# Designing a minibinder against an NYN domain-containing protein

The target is an NYN domain-containing protein from Actinomycetota, and the sequence shown may be just one domain of it.

Target sequence: MVADSPEALAAVLRSTRVVLVVDGYNVSMMGWSDADLAGQRDALGAALERLHTRTRCDVTLVFDGAGIEGVRQPRRPGVRVVFSAEGEEADRVVVREVGTLSKKVPVVVASSDAEVRADAEREGALVVSSATLLSVLRS

The starting design is a minibinder of 72 residues: MKVEDLFEEINKIIKKNPDKDEAKKGKRMAEGLRLLYNYIQKSGFSKEIREEEEEELEEELERLLERLKRAQ

Predicted starting complex, target first:
């Protein structure tokens, strides 16, 4: 478990070629609660693109795919957006992405959901809270 | 590779003035980097990948040490 502070996370993201896996709506609902879901996706995606530019970390941003049929997603360098399939929860996608990625690179998962964090740790990731990621994004 | 030497030097500076704002921030940064180092050491990564990740970590620790030296 990463020490759950903005300074610790920022240092980690700069120090290696880490992949940051983001539990999308879990983070964006905390950071942009007044925006609709499309606005949340845009705002969080843009913030993560800036984080990529600043730190060189690659980002996998996971959203629940319910209600997204036919919507095209903007390309964002350094940020790979993944939507869960219908009937599949985004948290299962997060854990699956960790299992695949952690074989080759250090992985950090950002989420405030305790079960997602526990599952991600079991799959070999370091974890931080949504609040900690938001603090790094705003700095 | 001198990761442990860098942590030792960083801790020495932090302990001199532990209540100073830069020392508090440096301590939190160092704690994160220590967890990352432990992760790398326990990983199933190849020796080549571990060495590359440790070199990157060493560079970040050197930057932190320099930052703390300037703040003394």
């Amino acid at each position: 478990m990463v020490a759950d502070s903005p300074e610790a996370l920022a240092a980690v993201l700069r120090s290696t070629r880490v992949v940051l896996v983001v539990d999308g709506y879990n983070v964006s609902m905390m950071g942009w609660s007044d925006a609709d879901l499309a606005g949340q996706r845009d705002a969080l995606g843009a913030a993560l693109e800036r984080l990529h530019t600043r730190t060189r970390c690659d980002v996998t941003l996971v959203f629940d795919g319910a209600g997204i049929e036919g919507v095209r997603q903007p390309r964002r360098p350094g940020v790979r957006v993944v939507f869960s399939a219908e009937g599949e929860e985004a948290d299962r996608v997060v854990v699956r992405e960790v299992g695949t990625l952690s074989k080759k690179v250090p992985v950090v998962v950002a989420s405030s959901d305790a079960e997602v964090r526990a599952d991600a740790e079991r799959e070999g990731a370091l974890v931080v809270s949504s609040a900690t990621l938001l603090s790094v994004l705003r700095s | 590779m001198k990761v442990e030497d860098l942590f030792e030097e960083i801790n020495k500076i932090i302990k001199k003035n532990p209540d100073k704002d830069e020392a508090k921030k440096g301590k939190r940064m160092a704690e994160g980097l220590r967890l990352l180092y432990n992760y790398i050491q326990k990983s199933g990564f190849s020796k080549e990948i571990r060495e590359e990740e440790e070199e990157e970590l060493e560079e970040e620790l050197e930057r932190l040490l320099e930052r703390l030296k300037r703040a003394q």

The site includes a target helix bearing Glu7, Ala11, Val12 and Arg14, the loop after it with Thr16 and Arg17, and a neighbouring surface formed by Lys103 to Val107 and Gly124 to Leu126. The binder faces it with helix 2, helix 3 and the loop between them.

All structures and binding outcomes here are computer predictions, and none has been measured. Each trial makes replacements in the binder and is compared with the parent sequence, meaning the best design up to that point.

## Helix 2 and the following loop

Trial 1. What does p.Lys25Arg do to binding?

Prediction: The variant binds more weakly. Lysine and arginine are both positive, and both lie against target Glu7, so the contacts do not explain the loss. Lys25 stays.

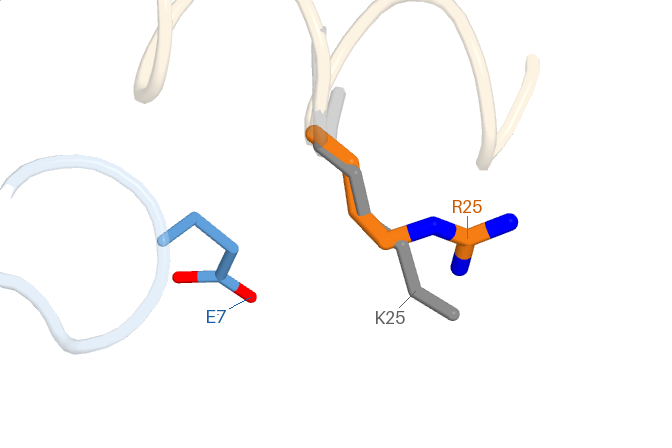
The p.Lys25Arg replacement beside target Glu7, with the old side chain gray, the new one orange and target residues blue. Each close-up shows one of several predicted models, with close polar atoms joined by dashes; the discussion ignores those that don't recur across predictions.

Trial 2. How does p.Glu31Gln fare together with p.Phe45Tyr?

Prediction: Binding is reduced, and neither is kept. Position 31 loses its faint contact with target Ala3. In the loop, Phe45 rests along target Lys103 to Pro106; tyrosine gains a hydrogen bond to the Val105 backbone but leaves Lys103. Binder Tyr39 also loses its backbone hydrogen bond to target Val107 and its contact with Ala125, which may outweigh the new bond.

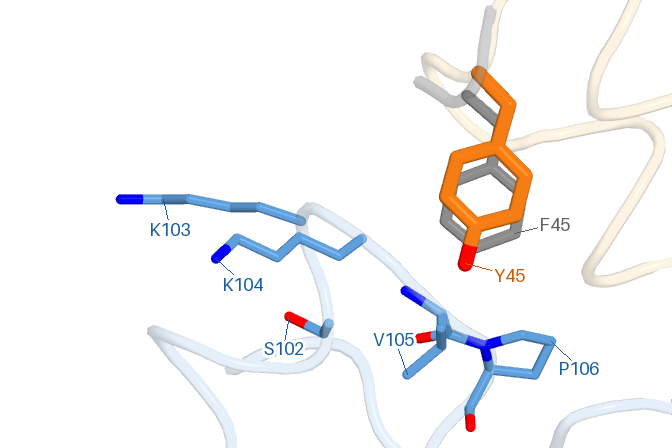
The p.Phe45Tyr replacement with target Ser102 to Pro106.

Trial 3. What follows from p.Leu33Asp?

Prediction: Affinity decreases sharply, so Leu33 stays. Leucine covers the methyl group of target Ala11, whereas the aspartate variant cannot be placed reliably on the target. Burying a carboxylate against a nonpolar surface probably costs water contacts that nothing replaces.

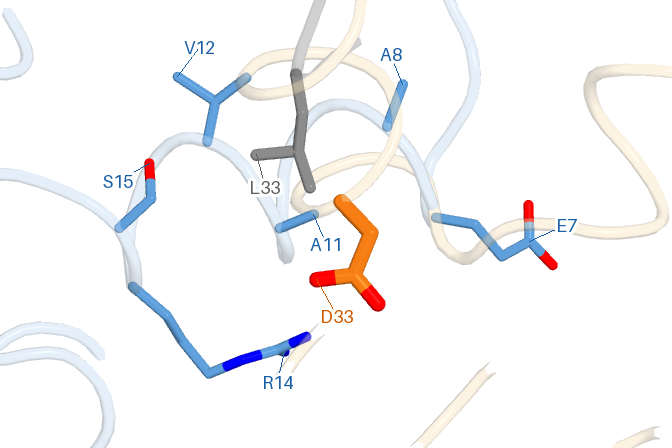
The p.Leu33Asp variant laid onto the parent's pose, near target Ala8, Ala11 and Val12.

Trial 4. What is the effect of p.Met29Glu with p.Leu35Ala?

Prediction: Binding is improved, and both enter the parent sequence. Glu29 keeps methionine's contacts with target Glu7 and Ala11 and adds a salt bridge to Arg14. Ala35 gives up leucine's packing on target Met1 to Ala3, only grazing Met1 and Leu126. Binder Arg67 now sits near the like-charged target Arg14. The salt bridge is a plausible source of the gain, but neither replacement is tested alone.

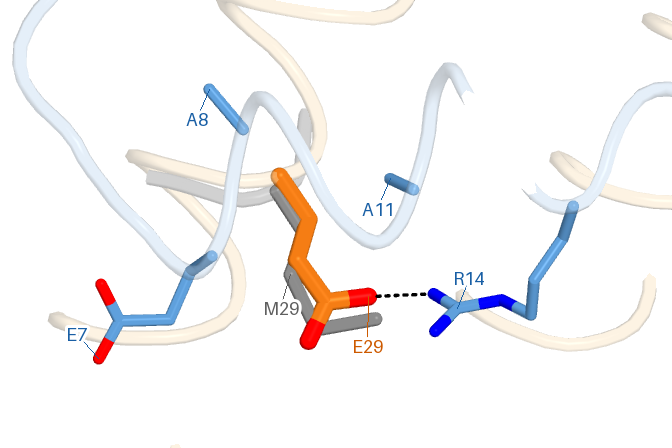
The p.Met29Glu replacement with target Glu7, Ala11 and Arg14.

Trial 5. How does the design respond to p.Arg28Tyr?

Prediction: Binding is essentially unchanged, and Arg28 is retained. Tyrosine gives up the salt bridge to target Glu7 but lies against both Glu7 and Ser5. Binder Tyr39 trades its hydrogen bond to target Gly124 for packing on Val107. The salt bridge appears dispensable.

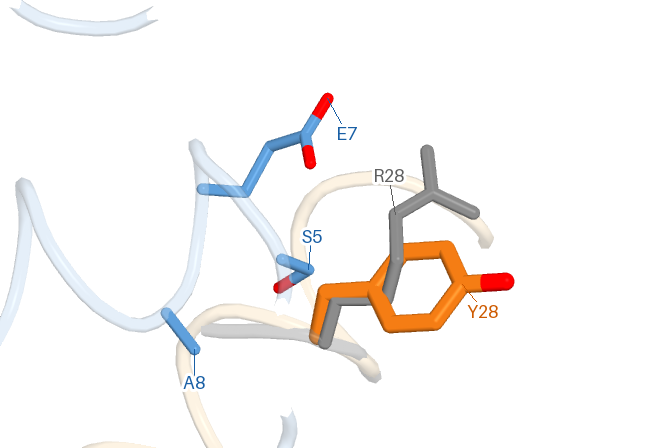
The p.Arg28Tyr replacement with target Ser5, Glu7 and Ala8.

Trial 6. What happens with p.Leu33Pro and p.Phe45Glu?

Prediction: The variant binds far more weakly and is set aside. No dependable pose remains to replace the packing of Leu33 on target Ala11 and Phe45 on target Lys103 to Pro106. Proline tends to break helices, and glutamate lacks phenylalanine's broad nonpolar face, so either could be responsible.

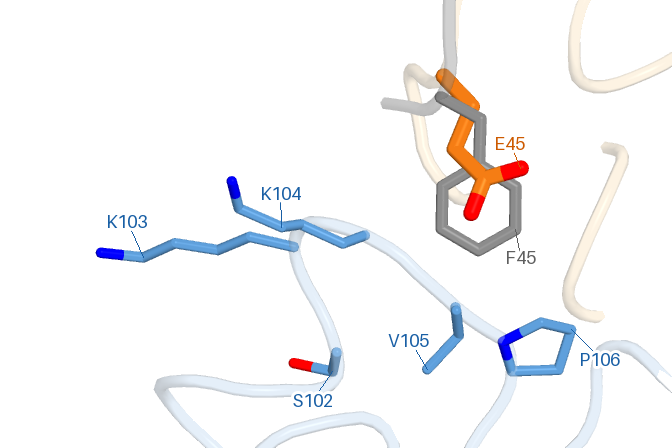
The p.Phe45Glu replacement, laid onto the parent's pose, with target Ser102 to Pro106.

Trial 7. Where does p.Gly32Ala leave the design?

Prediction: Affinity decreases greatly, and Gly32 stays. Glycine just brushes target Ala8 and Val12, while alanine presses on Ala8 and no longer reaches Val12. Alanine usually stabilizes a helix, but here even a methyl group may hold the two chains too far apart.

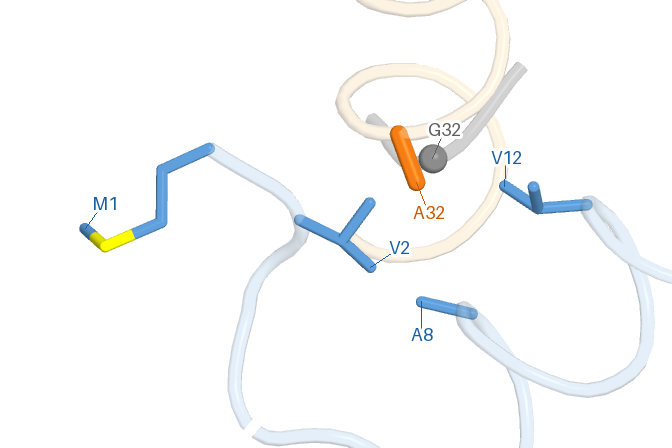
The p.Gly32Ala replacement near target Ala8 and Val12.

## Helix 3 and its neighbours at the interface

Trial 8. What does p.Glu60His do?

Prediction: Binding is reduced, so Glu60 remains. Glutamate forms a salt bridge with target Arg14. Histidine instead touches target Ala11, Arg14 and Ser15 and hydrogen bonds to Ser15. Binder Glu29 also loses its bridge to Arg14 and its contact with Glu7. Although binder Arg67 is no longer close to Arg14, the lost charge pairing seems to matter more than these gains.

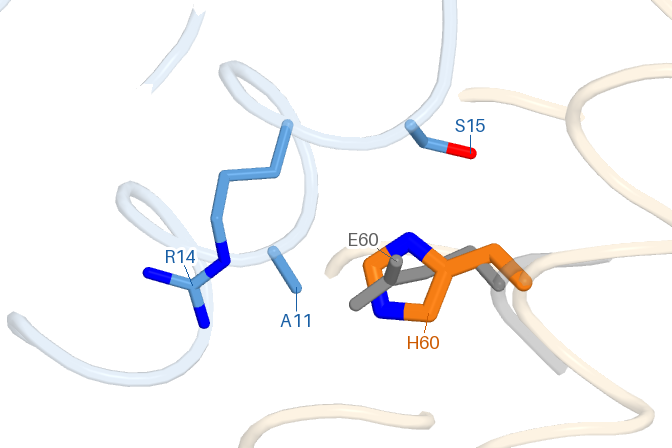
The p.Glu60His replacement with target Ala11, Arg14 and Ser15.

Trial 9. How do p.Ile49Trp and p.Glu52Asp fare together?

Prediction: Binding is much weaker, and both are dropped. Tryptophan, like isoleucine, only skims target Lys104. Aspartate loses the salt bridge that Glu52 makes with target Arg17, perhaps because it is a carbon shorter. Binder Tyr39 also loses its hydrogen bond to target Val107 and contact with Ala125, and binder Glu53 leaves target Pro106.

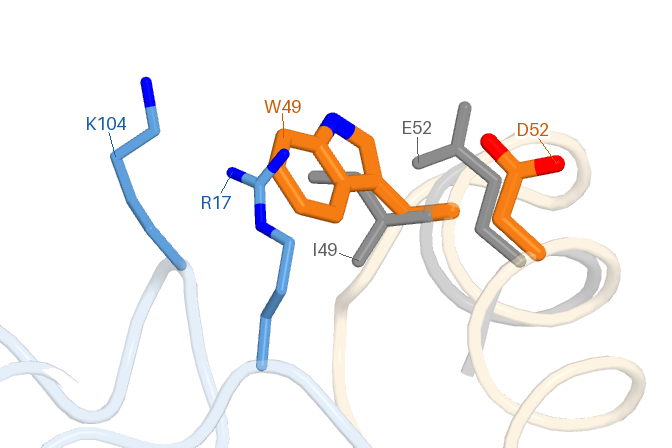
The p.Ile49Trp and p.Glu52Asp replacements with target Arg17 and Lys104.

Trial 10. What comes of p.Leu36Asn with p.Phe45Gln?

Prediction: Affinity decreases steeply, and the parent sequence stands. Leu36 sits against target Val12 and Pro106, and Phe45 covers Pro106 and the residues before it. With amides at both positions, the complex has no trustworthy arrangement. Together they probably remove too much nonpolar cover from this patch.

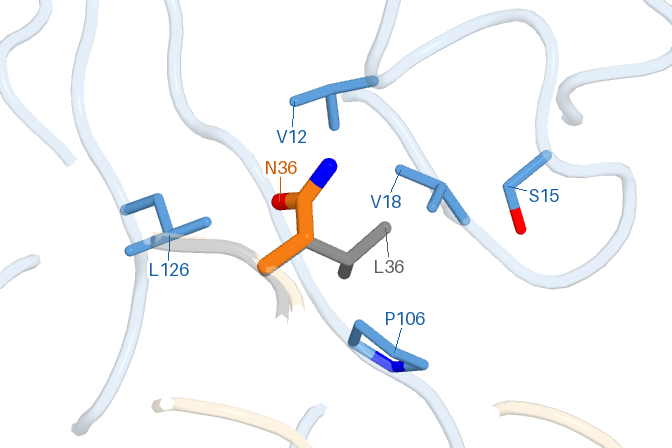
The p.Leu36Asn replacement, laid onto the parent's pose, near target Val12, Pro106 and Leu126.

Trial 11. What is the result of p.Glu52Met plus p.Glu60Asp?

Prediction: Binding is strongly reduced, and both glutamates stay. Met52 lies against target Arg17 but cannot form a salt bridge. Asp60 keeps its charge yet loses the bridge to target Arg14, making only slight contact with Ser15. Pairing with these arginines seems to take both charge and reach, though the two losses cannot be separated.

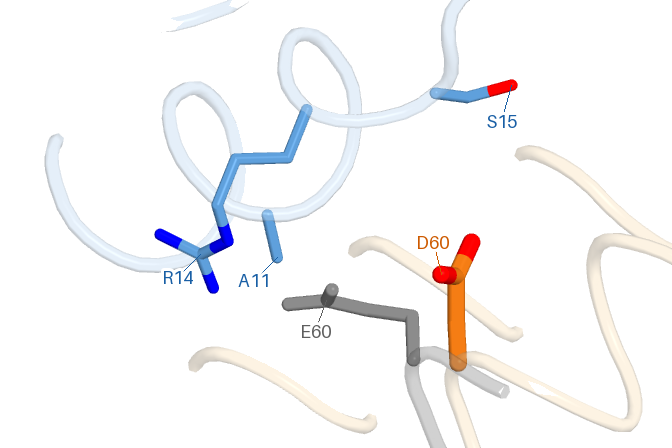
The p.Glu60Asp replacement with target Ala11, Arg14 and Ser15.

Trial 12. How does p.Ile40Leu combine with p.Phe45Tyr?

Prediction: The variant binds more weakly and is not kept. Ile40 has no consistent target contact, and leucine only grazes target Pro106. Tyr45 hydrogen bonds to the target backbone at Ser102 and Val105 but leaves Lys103. Binder Tyr39 loses its bond to target Val107, as in trial 2, and binder Glu53 leaves target Pro106. The repetition suggests that Tyr45 unsettles its neighbours, although it is never tried alone.

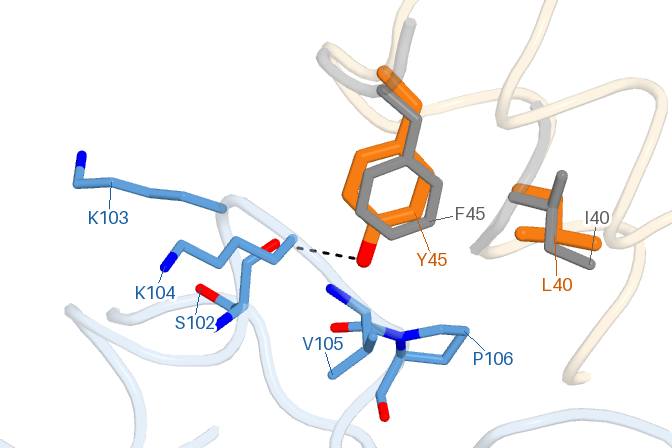
The p.Phe45Tyr and p.Ile40Leu replacements with target Ser102 to Pro106.

Trial 13. What do p.Glu29Trp and p.Glu60Gln do together?

Prediction: Affinity decreases greatly, and neither is adopted. Both glutamates pair with target Arg14 in the parent sequence, and the variant's position on the target is uncertain. Removing both charges is a likely cause, and tryptophan may also be too bulky beside target Glu7 and Ala11.

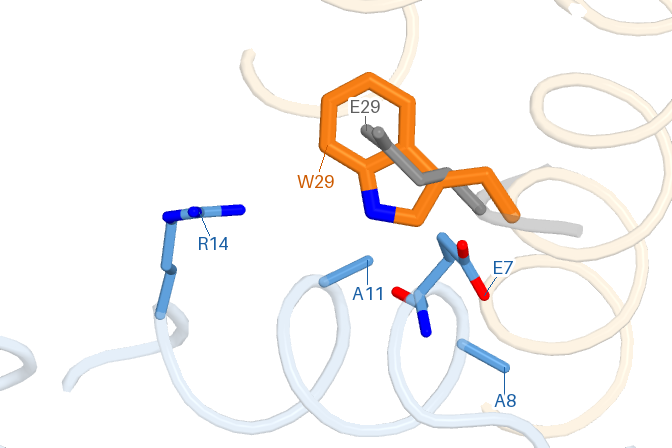
The p.Glu29Trp replacement with target Glu7, Ala11 and Arg14.

Trial 14. What is the effect of p.Glu53Tyr?

Prediction: The variant binds more tightly and becomes the parent sequence. Glutamate touches only target Pro106, whereas tyrosine spans Pro106 and Thr16. Its ring probably suits this largely nonpolar surface better than a carboxylate does, and the gain belongs to this replacement alone.

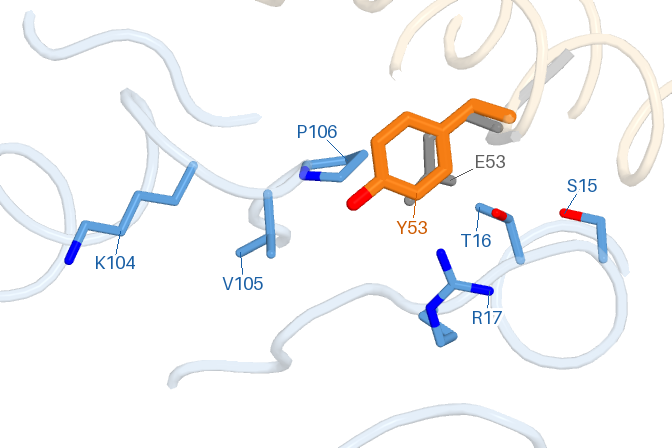
The p.Glu53Tyr replacement with target Thr16, Arg17 and Pro106.

## Helices 2 and 3 across the site

Trial 15. What happens with p.Arg28Asp and p.Lys69Arg?

Prediction: Binding is about the same, and the parent sequence is kept. Position 69 has no lasting target contact with either residue. Asp28 turns a salt bridge with target Glu7 into a close approach of like charges. With trial 5, this suggests that charge at position 28 matters little, perhaps because water screens it.

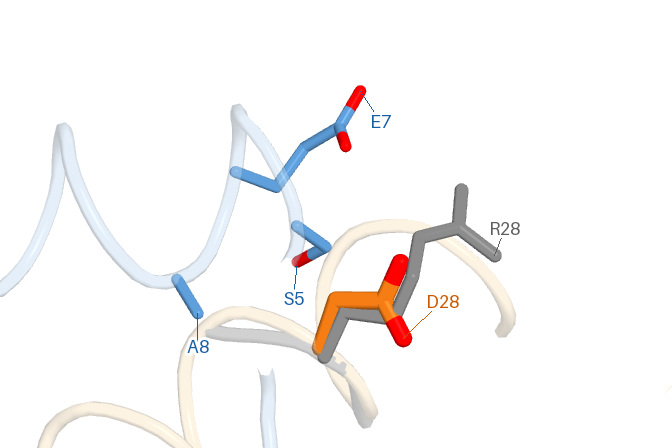
The p.Arg28Asp replacement with target Ser5, Glu7 and Ala8.

Trial 16. How does p.Leu36Ile fare with p.Tyr39Gln?

Prediction: Affinity increases, and both are carried forward. Ile36 keeps leucine's contacts with target Val12, Thr16 and Pro106 and adds Leu126. Gln39 retains tyrosine's hydrogen bonds to the target backbone at Val107 and Gly124, while losing the one to Val105 and the packing on Ala125 and Leu126.

Nearby, binder Ala35 settles on target Leu126, binder Ile40 meets target Pro106, and binder Tyr53 bonds to the target Arg17 backbone, though binder Glu56 leaves target Thr16. The pair may let helix 2 fit more snugly, but neither can be credited alone.

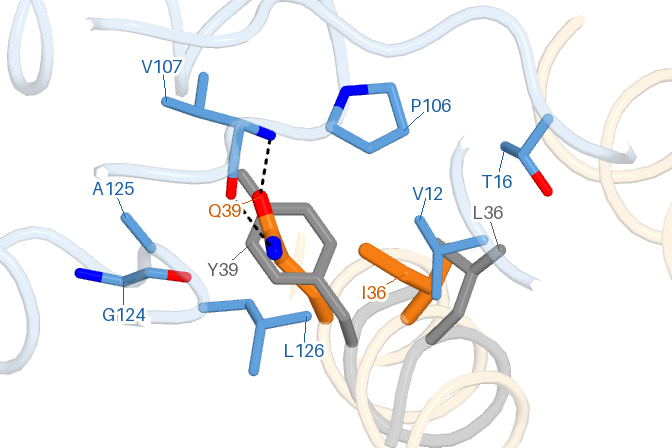
The p.Tyr39Gln and p.Leu36Ile replacements with target Val12, Pro106, Val107, Gly124 and Leu126.

Trial 17. What follows from p.Glu29Arg with p.Glu56Lys?

Prediction: Binding is severely reduced, and both are discarded. Glu29 pairs with target Arg14, while binder Glu56 pairs with target Arg17 and Arg56 and hydrogen bonds to the Arg17 backbone. The variant yields no convincing complex, probably because the reversed charges repel these arginines.

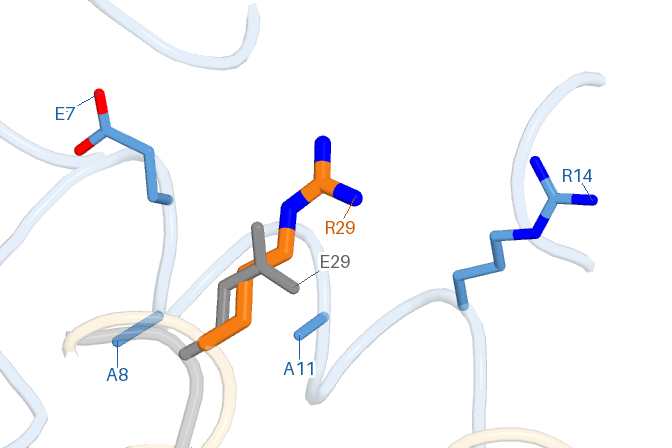
The p.Glu29Arg replacement with target Glu7, Ala11 and Arg14.

Trial 18. What do p.Gln39Phe and p.Tyr53Glu do?

Prediction: The variant binds much more weakly, and the parent sequence stands. Phe39 still touches target Pro106 and Gly124 but has no polar group to bond with the Val107 and Gly124 backbone. Glu53 keeps contact with target Arg17 and Pro106 but loses Thr16, and binder Ala35 leaves target Leu126. Trial 14 suggests that losing Tyr53 explains part of the drop, and the missing hydrogen bonds probably add to it.

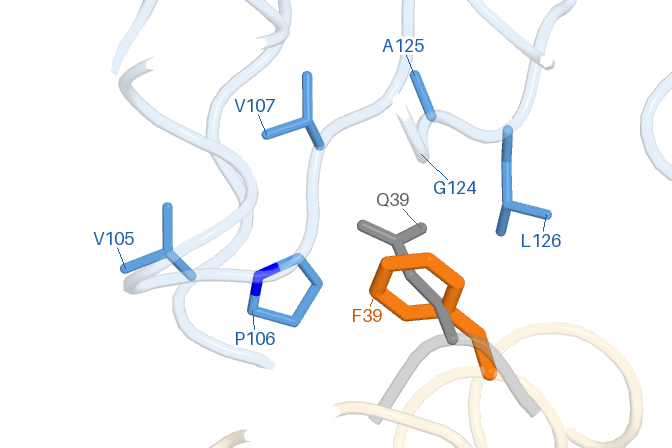
The p.Gln39Phe replacement with target Pro106, Val107 and Gly124.

## What this target wants from a binder

The best design comes from trial 16 and carries p.Met29Glu, p.Leu35Ala, p.Leu36Ile, p.Tyr39Gln and p.Glu53Tyr. It is predicted to bind far more tightly than the starting design, with a confidently modelled interface.

Final sequence: MKVEDLFEEINKIIKKNPDKDEAKKGKREAEGLRAIYNQIQKSGFSKEIREEYEEELEEELERLLERLKRAQ

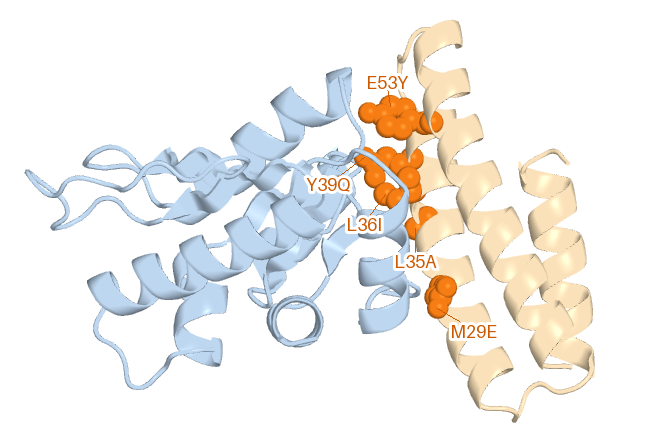
The final complex, with the target pale blue, the binder pale orange and side chains that differ from the start as orange spheres.

The predictions favor a nonpolar centre, with binder Leu33 on target Ala11, binder Ile36 among target Val12, Thr16, Pro106 and Leu126, and the rings of binder Phe45 and Tyr53 around target Pro106. They favor glycine at binder position 32, where space seems tight, and a side chain at 39, such as glutamine, that can hydrogen bond to the target backbone at Val107 and Gly124.

Around this centre they favor glutamates, at binder positions 29 and 60 for target Arg14 and at 52 and 56 for target Arg17. Binder position 28 is tolerant, while 25 does better with lysine than arginine.

The predictions argue against charged or helix-breaking residues at 33, polar replacements at 36 and 45, and shortening, neutralizing or reversing the glutamates that face the target's arginines. Much of this evidence comes from paired replacements, so it is firmest where a change is tested alone, as at binder positions 32, 33, 53 and 60.